Interviewer: The target is a YigZ family protein from Chloroflexota, possibly just one domain of it, and the binder is a 67-residue minibinder.

Target sequence: MSKPYFVPSTSTDTPHRSETEVARSRFITTVARVESVDEARKFLAKVRSAMADANHHVYAFRVGYGQSVIEGVSDDGEPTGTAGPPVLAILRGTDIGDTIIVITRYFGGTKLGTGGLVRAYSEATHIALNSLKTEQKIEKRWVGLDLPYPLYQPIKMLILDYGGTIEEETFTGEVSLMTIFPLEAIPEFEKALSDASAGRIKAVVLD

Starting binder: PREPTPEELEELRALAEELGFRLVRVDDPAEQDALAEEARELSDEYFVLKLEDEDGVSAYMVVPESQ

The predicted pose of the binder on its target:
């Protein structure tokens, strides 16, 4: 059973941004919802292009949450392990997934040392995540139904009552429906469907 | 551990090909950590698919070629 998790409310078009300063270096943290590695990498390229004069664009991302997570991480020229890994560690400690964090550094003339860098990147990440607006991810599944014509209207109402939407209808010798439901609604819908059809109609849940 | 979907594997394979990296399945956490450390020394970036179920955690890692 996957745990519920949260995602940034902001898209790659309107990312969340915050800024910190340590030892005269500026750290600009940009956070966005990304649902694939490709989307994460495209967003990173956008940030790098927008701030092309920066010294570093450190990142960490987690796509997914719980049972299946794809992570990517980079120090982008900072000393090994001082930037990206601290960001990733903080993100791992949250219930937030589908997220890329890019931290852009403008060097301010004062060296921080490795311990100082770890603390600076960690602080920037905490500040960004503390102000990040999130929303709960609603997992959905495709549900296929084949039903006799007399049950079309009652079952259509039942689908709507349990939060389903009908995406495709095919009318042949019977009615075939392709629907989409919130994952958490499916057990109750299946029970209601069985009750309404005397067990004769089975939902096919597609993974 | 949970098996990856064909889509998850294909995404990682495509990424590895694009970067000139290798895709490695690693079930042992100690080996995962060692490979991650090596990857950080060889490149600024690497990627990990982590898969978990009641029996444990495994990883598919996209990492630079070793010398």
């Amino acid at each position: 059973m996957s745990k519920p998790y949260f995602v940034p409310s902001t898209s790659t078009d309107t990312p969340h941004r915050s800024e910190t300063e340590v030892a005269r270096s500026r750290f600009i943290t940009t956070v966005a919802r990304v649902e694939s590695v490709d989307e994460a990498r495209k967003f990173l390229a956008k940030v790098r292009s927008a701030m092309a004069d920066a010294n570093h664009h450190v990142y960490a991302f987690r796509v997914g949450y719980g049972q299946s997570v794809i992570e990517g991480v980079s120090d982008d020229g900072e000393p090994t392990g001082t930037a990206g890994p601290p960001v990733l560690a903080i993100l791992r400690g949250t219930d937030i997934g589908d997220t890329i964090i890019v931290i852009t550094r403008y060097f301010g003339g004062t060296k921080l040392g490795t311990g100082g860098l770890v603390r600076a990147y960690s602080e920037a990440t905490h500040i960004a995540l503390n102000s990040l607006k999130t929303e709960q991810k609603i997992e959905k599944r495709w549900v296929g139904l084949d039903l006799p014509y007399p049950l079309y209207q009652p079952i259509k109402m039942l689908i709507l009552d349990y939060g389903g939407t009908i995406e495709e209808e095919t009318f042949t010798g019977e009615v075939s429906l392709m629907t989409i439901f919130p994952l958490e609604a499916i057990p109750e819908f299946e029970k209601a469907l069985s009750d309404a059809s005397a067990g004769r109609i089975k939902a096919v849940v597609l993974d | 551990p949970r098996e990856p979907t064909p889509e998850e594997l294909e995404e990682l394979r495509a990424l590895a090909e694009e970067l000139g990296f290798r895709l490695v399945r690693v079930d042992d956490p100690a080996e995962q950590d060692a490979l991650a450390e090596e990857a950080r020394e060889l490149s600024d970036e690497y990627f990990v698919l982590k898969l978990e179920d009641e029996d444990g955690v495994s990883a598919y890692m996209v990492v630079p070629e070793s010398q």

Where do they meet?

Designer: Along the target strand from S68 to S74, which pairs with the binder's second strand, E45 to E52. The binder's first helix lies by target V37 and R41, and its second helix and following loop approach target D75, D76 and T80. All structures and outcomes here are computed, and none has been measured.

Interviewer: The opening round substitutes E8N, E45G and L51I in the binder. What happens to complex formation?

Designer: It is predicted to be strongly disfavoured, so the starting binder remains the parent sequence. Binder E8 and L51 originally contact target S68, while E45 hydrogen-bonds to target Y59 and rests against S74. The variant has no reliable placement. Glycine removes E45's side chain and may loosen the strand, but any of the substitutions could be responsible.

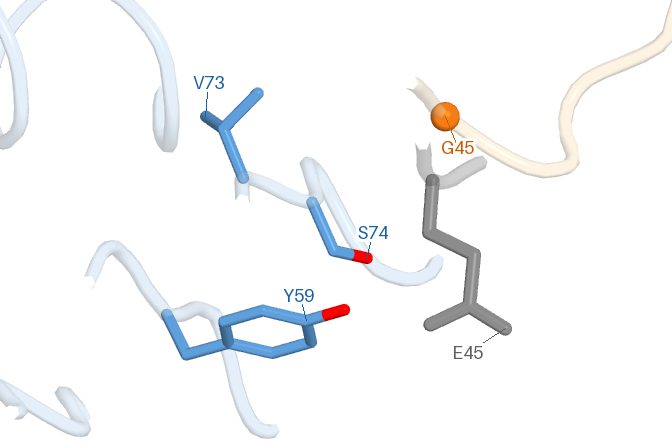
E45G near target Y59, V73 and S74, with the variant overlaid on the earlier pose, the old side chain gray, the new orange and target residues blue. Dashes in these pictures mark polar contacts in a single prediction; the description keeps to bonds found in a majority of the models.

Interviewer: What do E41D, L51F and E52R do to engagement?

Designer: It is probably much weaker, and they are dropped. Binder position 41 still grazes target T80, position 51 still lies against S68, and position 52 keeps its backbone bond to Q67. Binder R2 loses its hydrogen bond to target S68, while E11 gains one to the backbone of target D38. These small changes don't explain the decline.

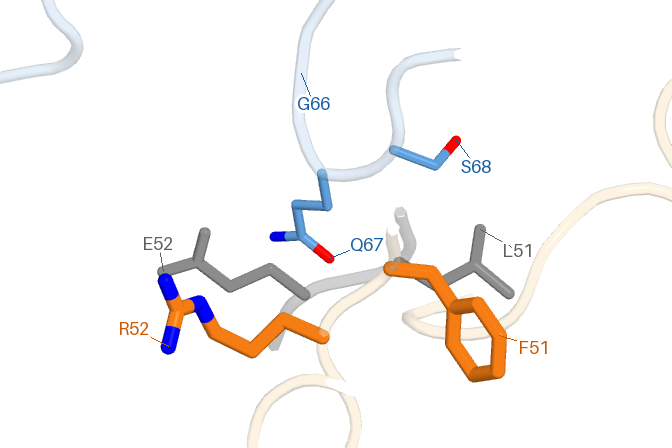
E52R and L51F beside target G66, Q67 and S68.

Interviewer: How does E8Q affect binding?

Designer: Enhanced binding is predicted, and this becomes the parent sequence. In the first helix, glutamine keeps glutamate's hydrogen bond to target S68. Again, binder R2 loses its bond to S68 and E11 gains one to D38. A neutral amide may suit this spot because it can bond to serine without placing a charge at the interface.

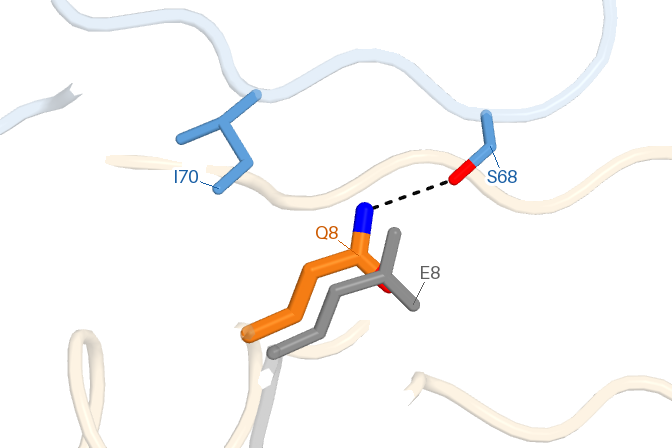
E8Q with target S68 and I70.

Interviewer: And complex formation with R40I?

Designer: It is predicted to be favoured, so I40 joins Q8 in the parent sequence. From the second helix, arginine lies against target T80, whereas isoleucine settles against V73 and S74. A compact hydrophobic side chain plausibly fits that surface better, even though binder D44 now sits near the like charge of target D75.

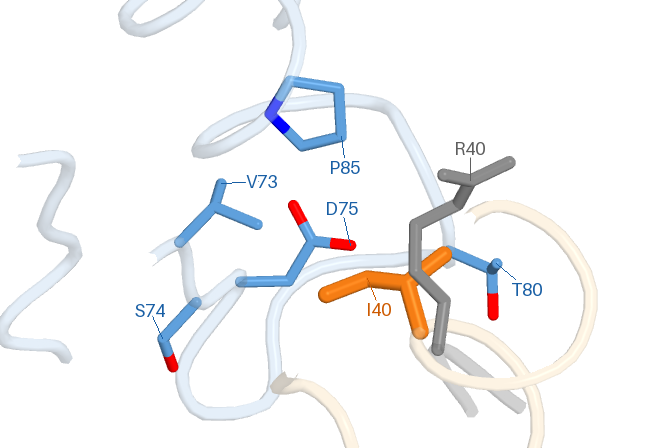
R40I among target V73, S74, D75, T80 and P85.

Interviewer: What follows for engagement from E11Q, D44G and K50R?

Designer: Probably no real change, and the parent sequence stays. Binder Q11, like E11, touches target V37 and hydrogen-bonds to its backbone. In the loop, G44 keeps the backbone bonds to target S74 and D75, shedding both the repulsion from D75 and a bond to G77. Binder R50 keeps the backbone bond to target V69 but brings its positive charge near R92. Gains and losses may cancel.

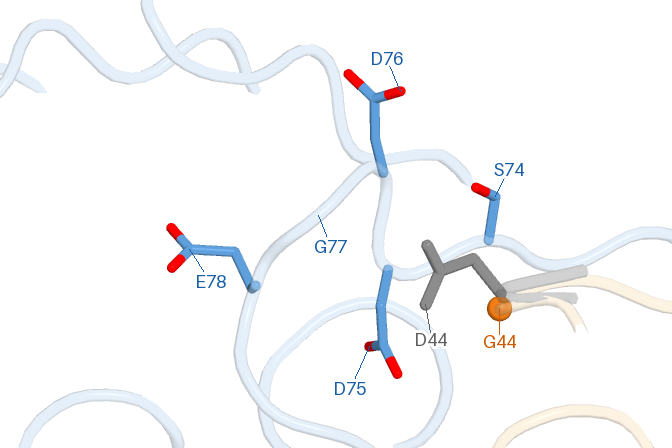
D44G beside target S74, D75, D76, G77 and E78.

Interviewer: What about binding with E11T, E45W and F47K?

Designer: Greatly reduced binding is predicted, and none is kept. The binder adopts a different pose, with T11 making no lasting contact. W45 lies against target V37, F61 and I70 instead of Y59 and S74. K47 contacts target S68 and I70, leaving the F61 and G72 patch that phenylalanine covers. Putting a charge in place of that ring could be costly, though its effect isn't isolated.

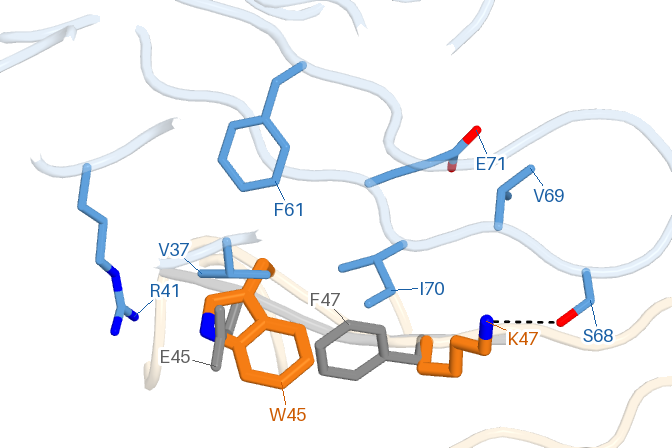
E45W and F47K with target V37, R41, F61 and S68 to E71, the old binder overlaid on the new pose.

Interviewer: How does E11M alone affect complex formation?

Designer: It is predicted to be strongly disfavoured, so E11 stays. Methionine loses the hold on target V37, the pose shifts, and binder D44 loses its bond to target G77. Glutamate and glutamine both offer a polar tip that reaches V37's backbone. Methionine is a poor hydrogen-bonder and threonine is shorter, which suggests that both reach and polarity matter.

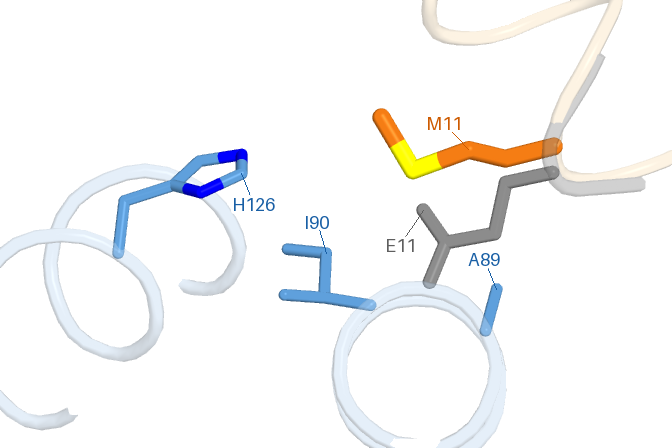
E11M with target A89, I90 and H126, the old binder overlaid on the new pose.

Interviewer: What does L51A mean for engagement?

Designer: Probably much weaker engagement, and leucine is retained. Near the end of the binder strand, L51 rests against target S68, while alanine only brushes Q67 and S68. A methyl group seems too small to fill that space.

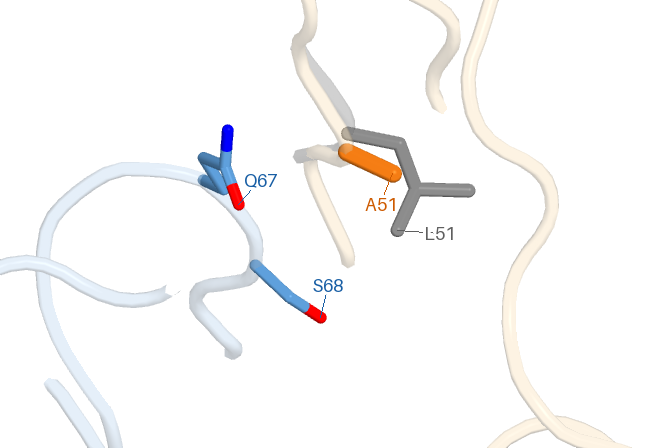
L51A beside target Q67 and S68.

Interviewer: What is the binding consequence of Q8E?

Designer: Reduced binding is predicted, so Q8 stays. Glutamate still hydrogen-bonds to target S68, and binder R2 even regains its bond there. The same preference for glutamine now appears with either arginine or isoleucine at binder position 40, supporting the idea that neutrality helps.

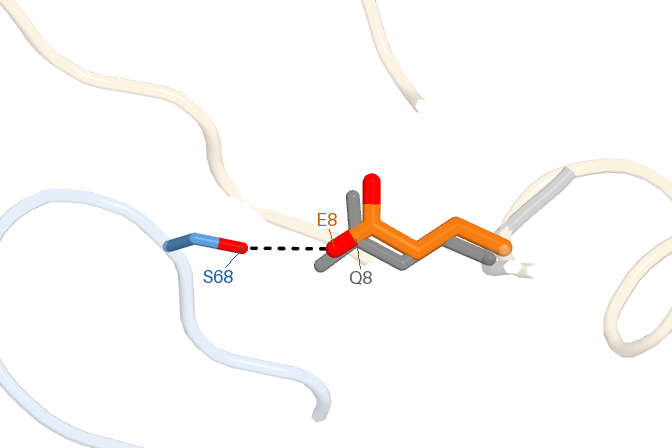
Q8E with target S68.

Interviewer: How does complex formation fare with L15Q?

Designer: It is predicted to be strongly disfavoured, and the parent sequence is unchanged. In the first helix, leucine leans on target R41. Glutamine hydrogen-bonds to R41 and touches V37, while binder D44 moves against target D76, gaining a backbone contact but meeting a like charge. The new hydrogen bonds apparently cannot replace leucine's hydrophobic packing.

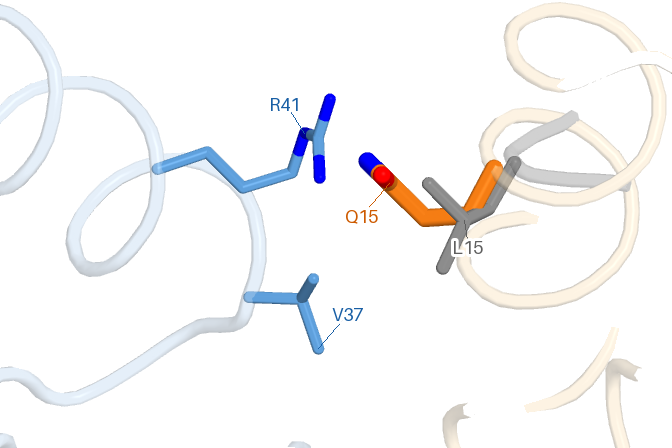
L15Q with target V37 and R41.

Interviewer: And engagement with K50V?

Designer: It is probably far weaker, so K50 remains. Lysine's backbone pairs with target V69, but valine makes no stable contact, the pose shifts, and binder E41 leaves target T80. Valine normally suits strands, so the cause is unclear. Arginine preserves the pairing, hinting that a long, polar side chain fits here.

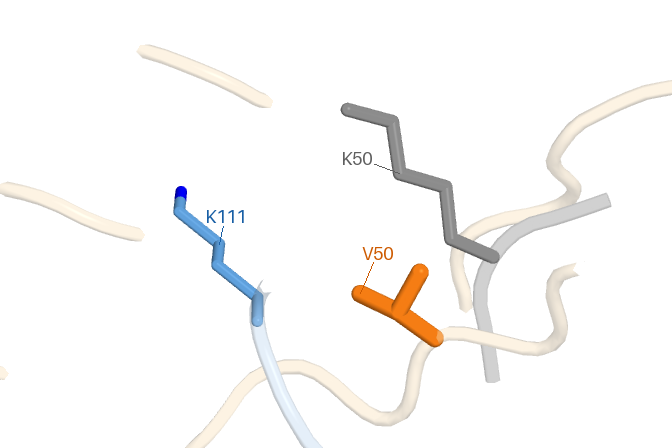
K50V with target K111, the old binder overlaid on the new pose.

Interviewer: What do R2K, I40L and D44G do to binding?

Designer: Enhanced binding is predicted, and all are carried into the parent sequence. Binder R2 hydrogen-bonds to target Q67 in the previous model, whereas K2 only skims Q67 and S68. L40 moves to target P85 from isoleucine's place by V73 and S74, and binder L15 adds contact with target V37. G44 again keeps its backbone bonds, losing the G77 bond and the repulsion from D75. Better packing and less repulsion are plausible reasons, but no single substitution can take the credit.

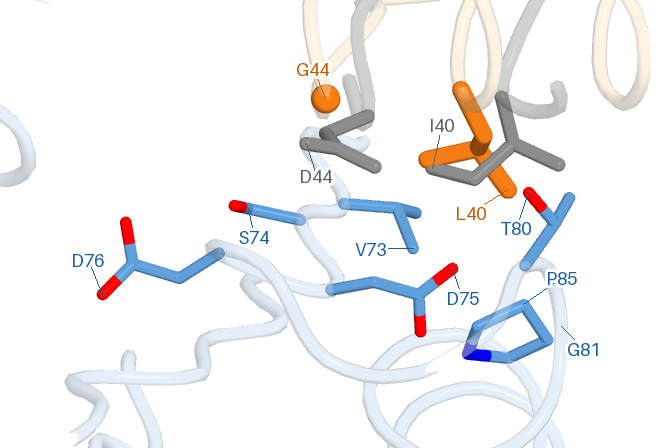
D44G and I40L among target V73 to D76, T80, G81 and P85.

Interviewer: What happens to complex formation with L51F by itself?

Designer: It is predicted to be disfavoured, and L51 stays. Phenylalanine gives up leucine's contact with target S68 and scarcely reaches Q67. Binder Q8 also loses its bond to S68, and L15 its contact with target V37. The ring may fit poorly where alanine seems too small.

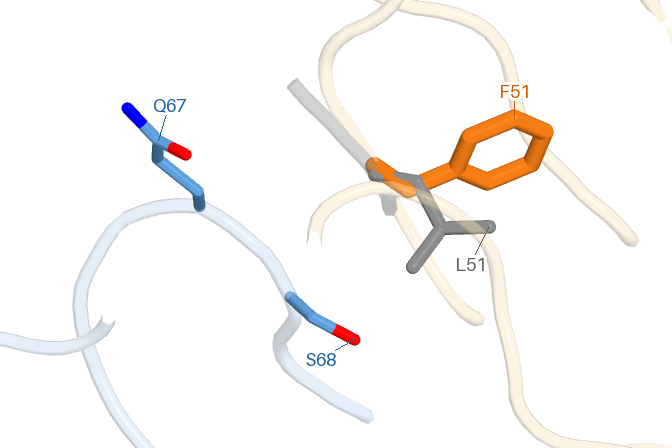
L51F beside target Q67 and S68.

Interviewer: How does engagement respond to Y46S, F47L and L49E?

Designer: It is probably much weaker, and they are discarded. In the parent sequence, Y46 pairs with and lies against target V73, F47 covers R41, F61 and G72, and L49 meets I70. No dependable pose emerges for the variant. Shrinking both rings and adding a charge opposite isoleucine likely strips the strand of hydrophobic support, though their shares are unknown.

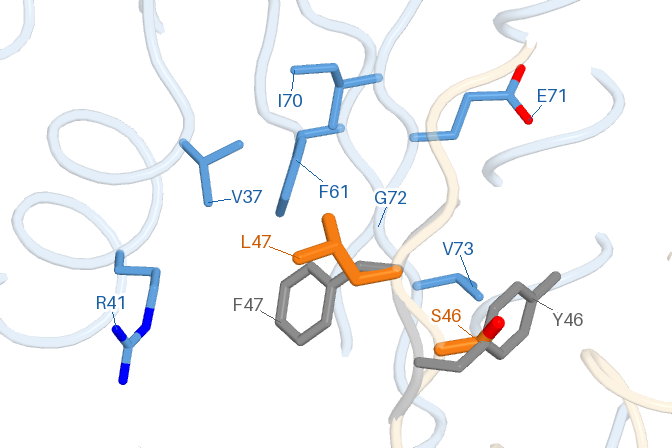
F47L and Y46S with target V37, R41, F61 and I70 to V73.

Interviewer: What is the effect of F47Y on binding?

Designer: Essentially unaltered binding is predicted, so F47 is kept. Tyrosine still covers target F61 and G72, touches V37, and hydrogen-bonds to R41 and Y59. Those bonds may only repay the cost of taking its hydroxyl out of water.

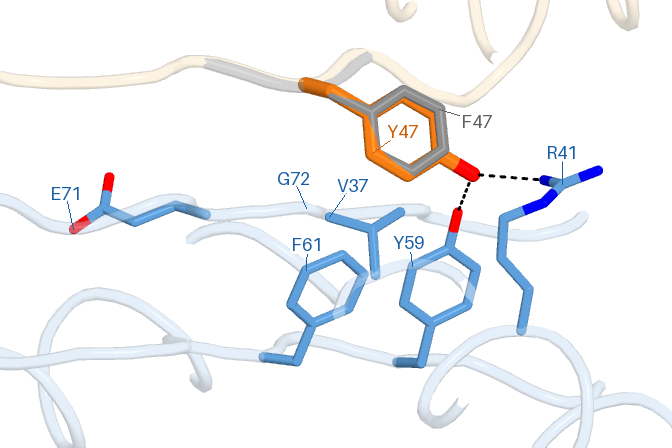
F47Y among target V37, R41, Y59, F61, E71 and G72.

Interviewer: Which design comes out best overall?

Designer: The one carrying R2K, E8Q, R40L and D44G. It is predicted to bind far better than the start, with a confidently modelled interface.

Final binder: PKEPTPEQLEELRALAEELGFRLVRVDDPAEQDALAEEALELSGEYFVLKLEDEDGVSAYMVVPESQ

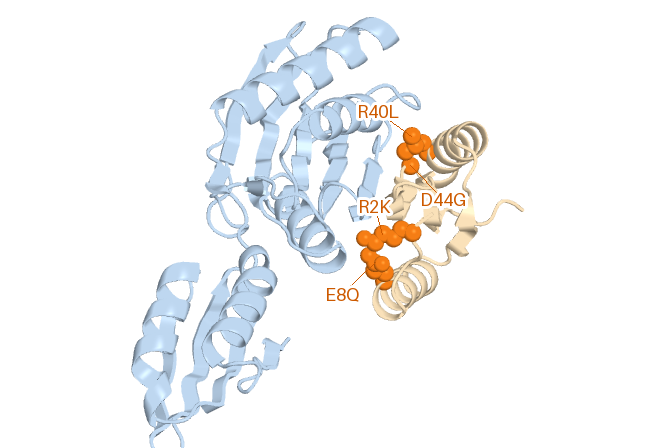
The whole final complex, with the target pale blue, the binder pale orange and side chains that differ from the start as orange spheres.

Interviewer: So what does this target want from a binder?

Designer: The predictions favour a strand whose backbone pairs with target Q67, V69, E71 and V73. Along it, they favour an aromatic ring at binder 47 over target F61 and G72, a long polar residue at 50, and leucine at 51 against target S68. Binder E45, Y46 and L49 also line the interface, though they are changed only in combinations.

In the first helix, they favour neutral glutamine at 8 and leucine at 15, with E18 forming a salt bridge to target R41. Position 11 appears to need a long polar side chain, although its V37 contact is not evident in the final model. At the other end, they favour a hydrophobic residue at binder 40 and accommodate glycine at 44, beside the target's acidic loop.

They weigh against resizing L51, putting methionine at 11 or valine at 50, and trading hydrophobic packing for an extra hydrogen bond.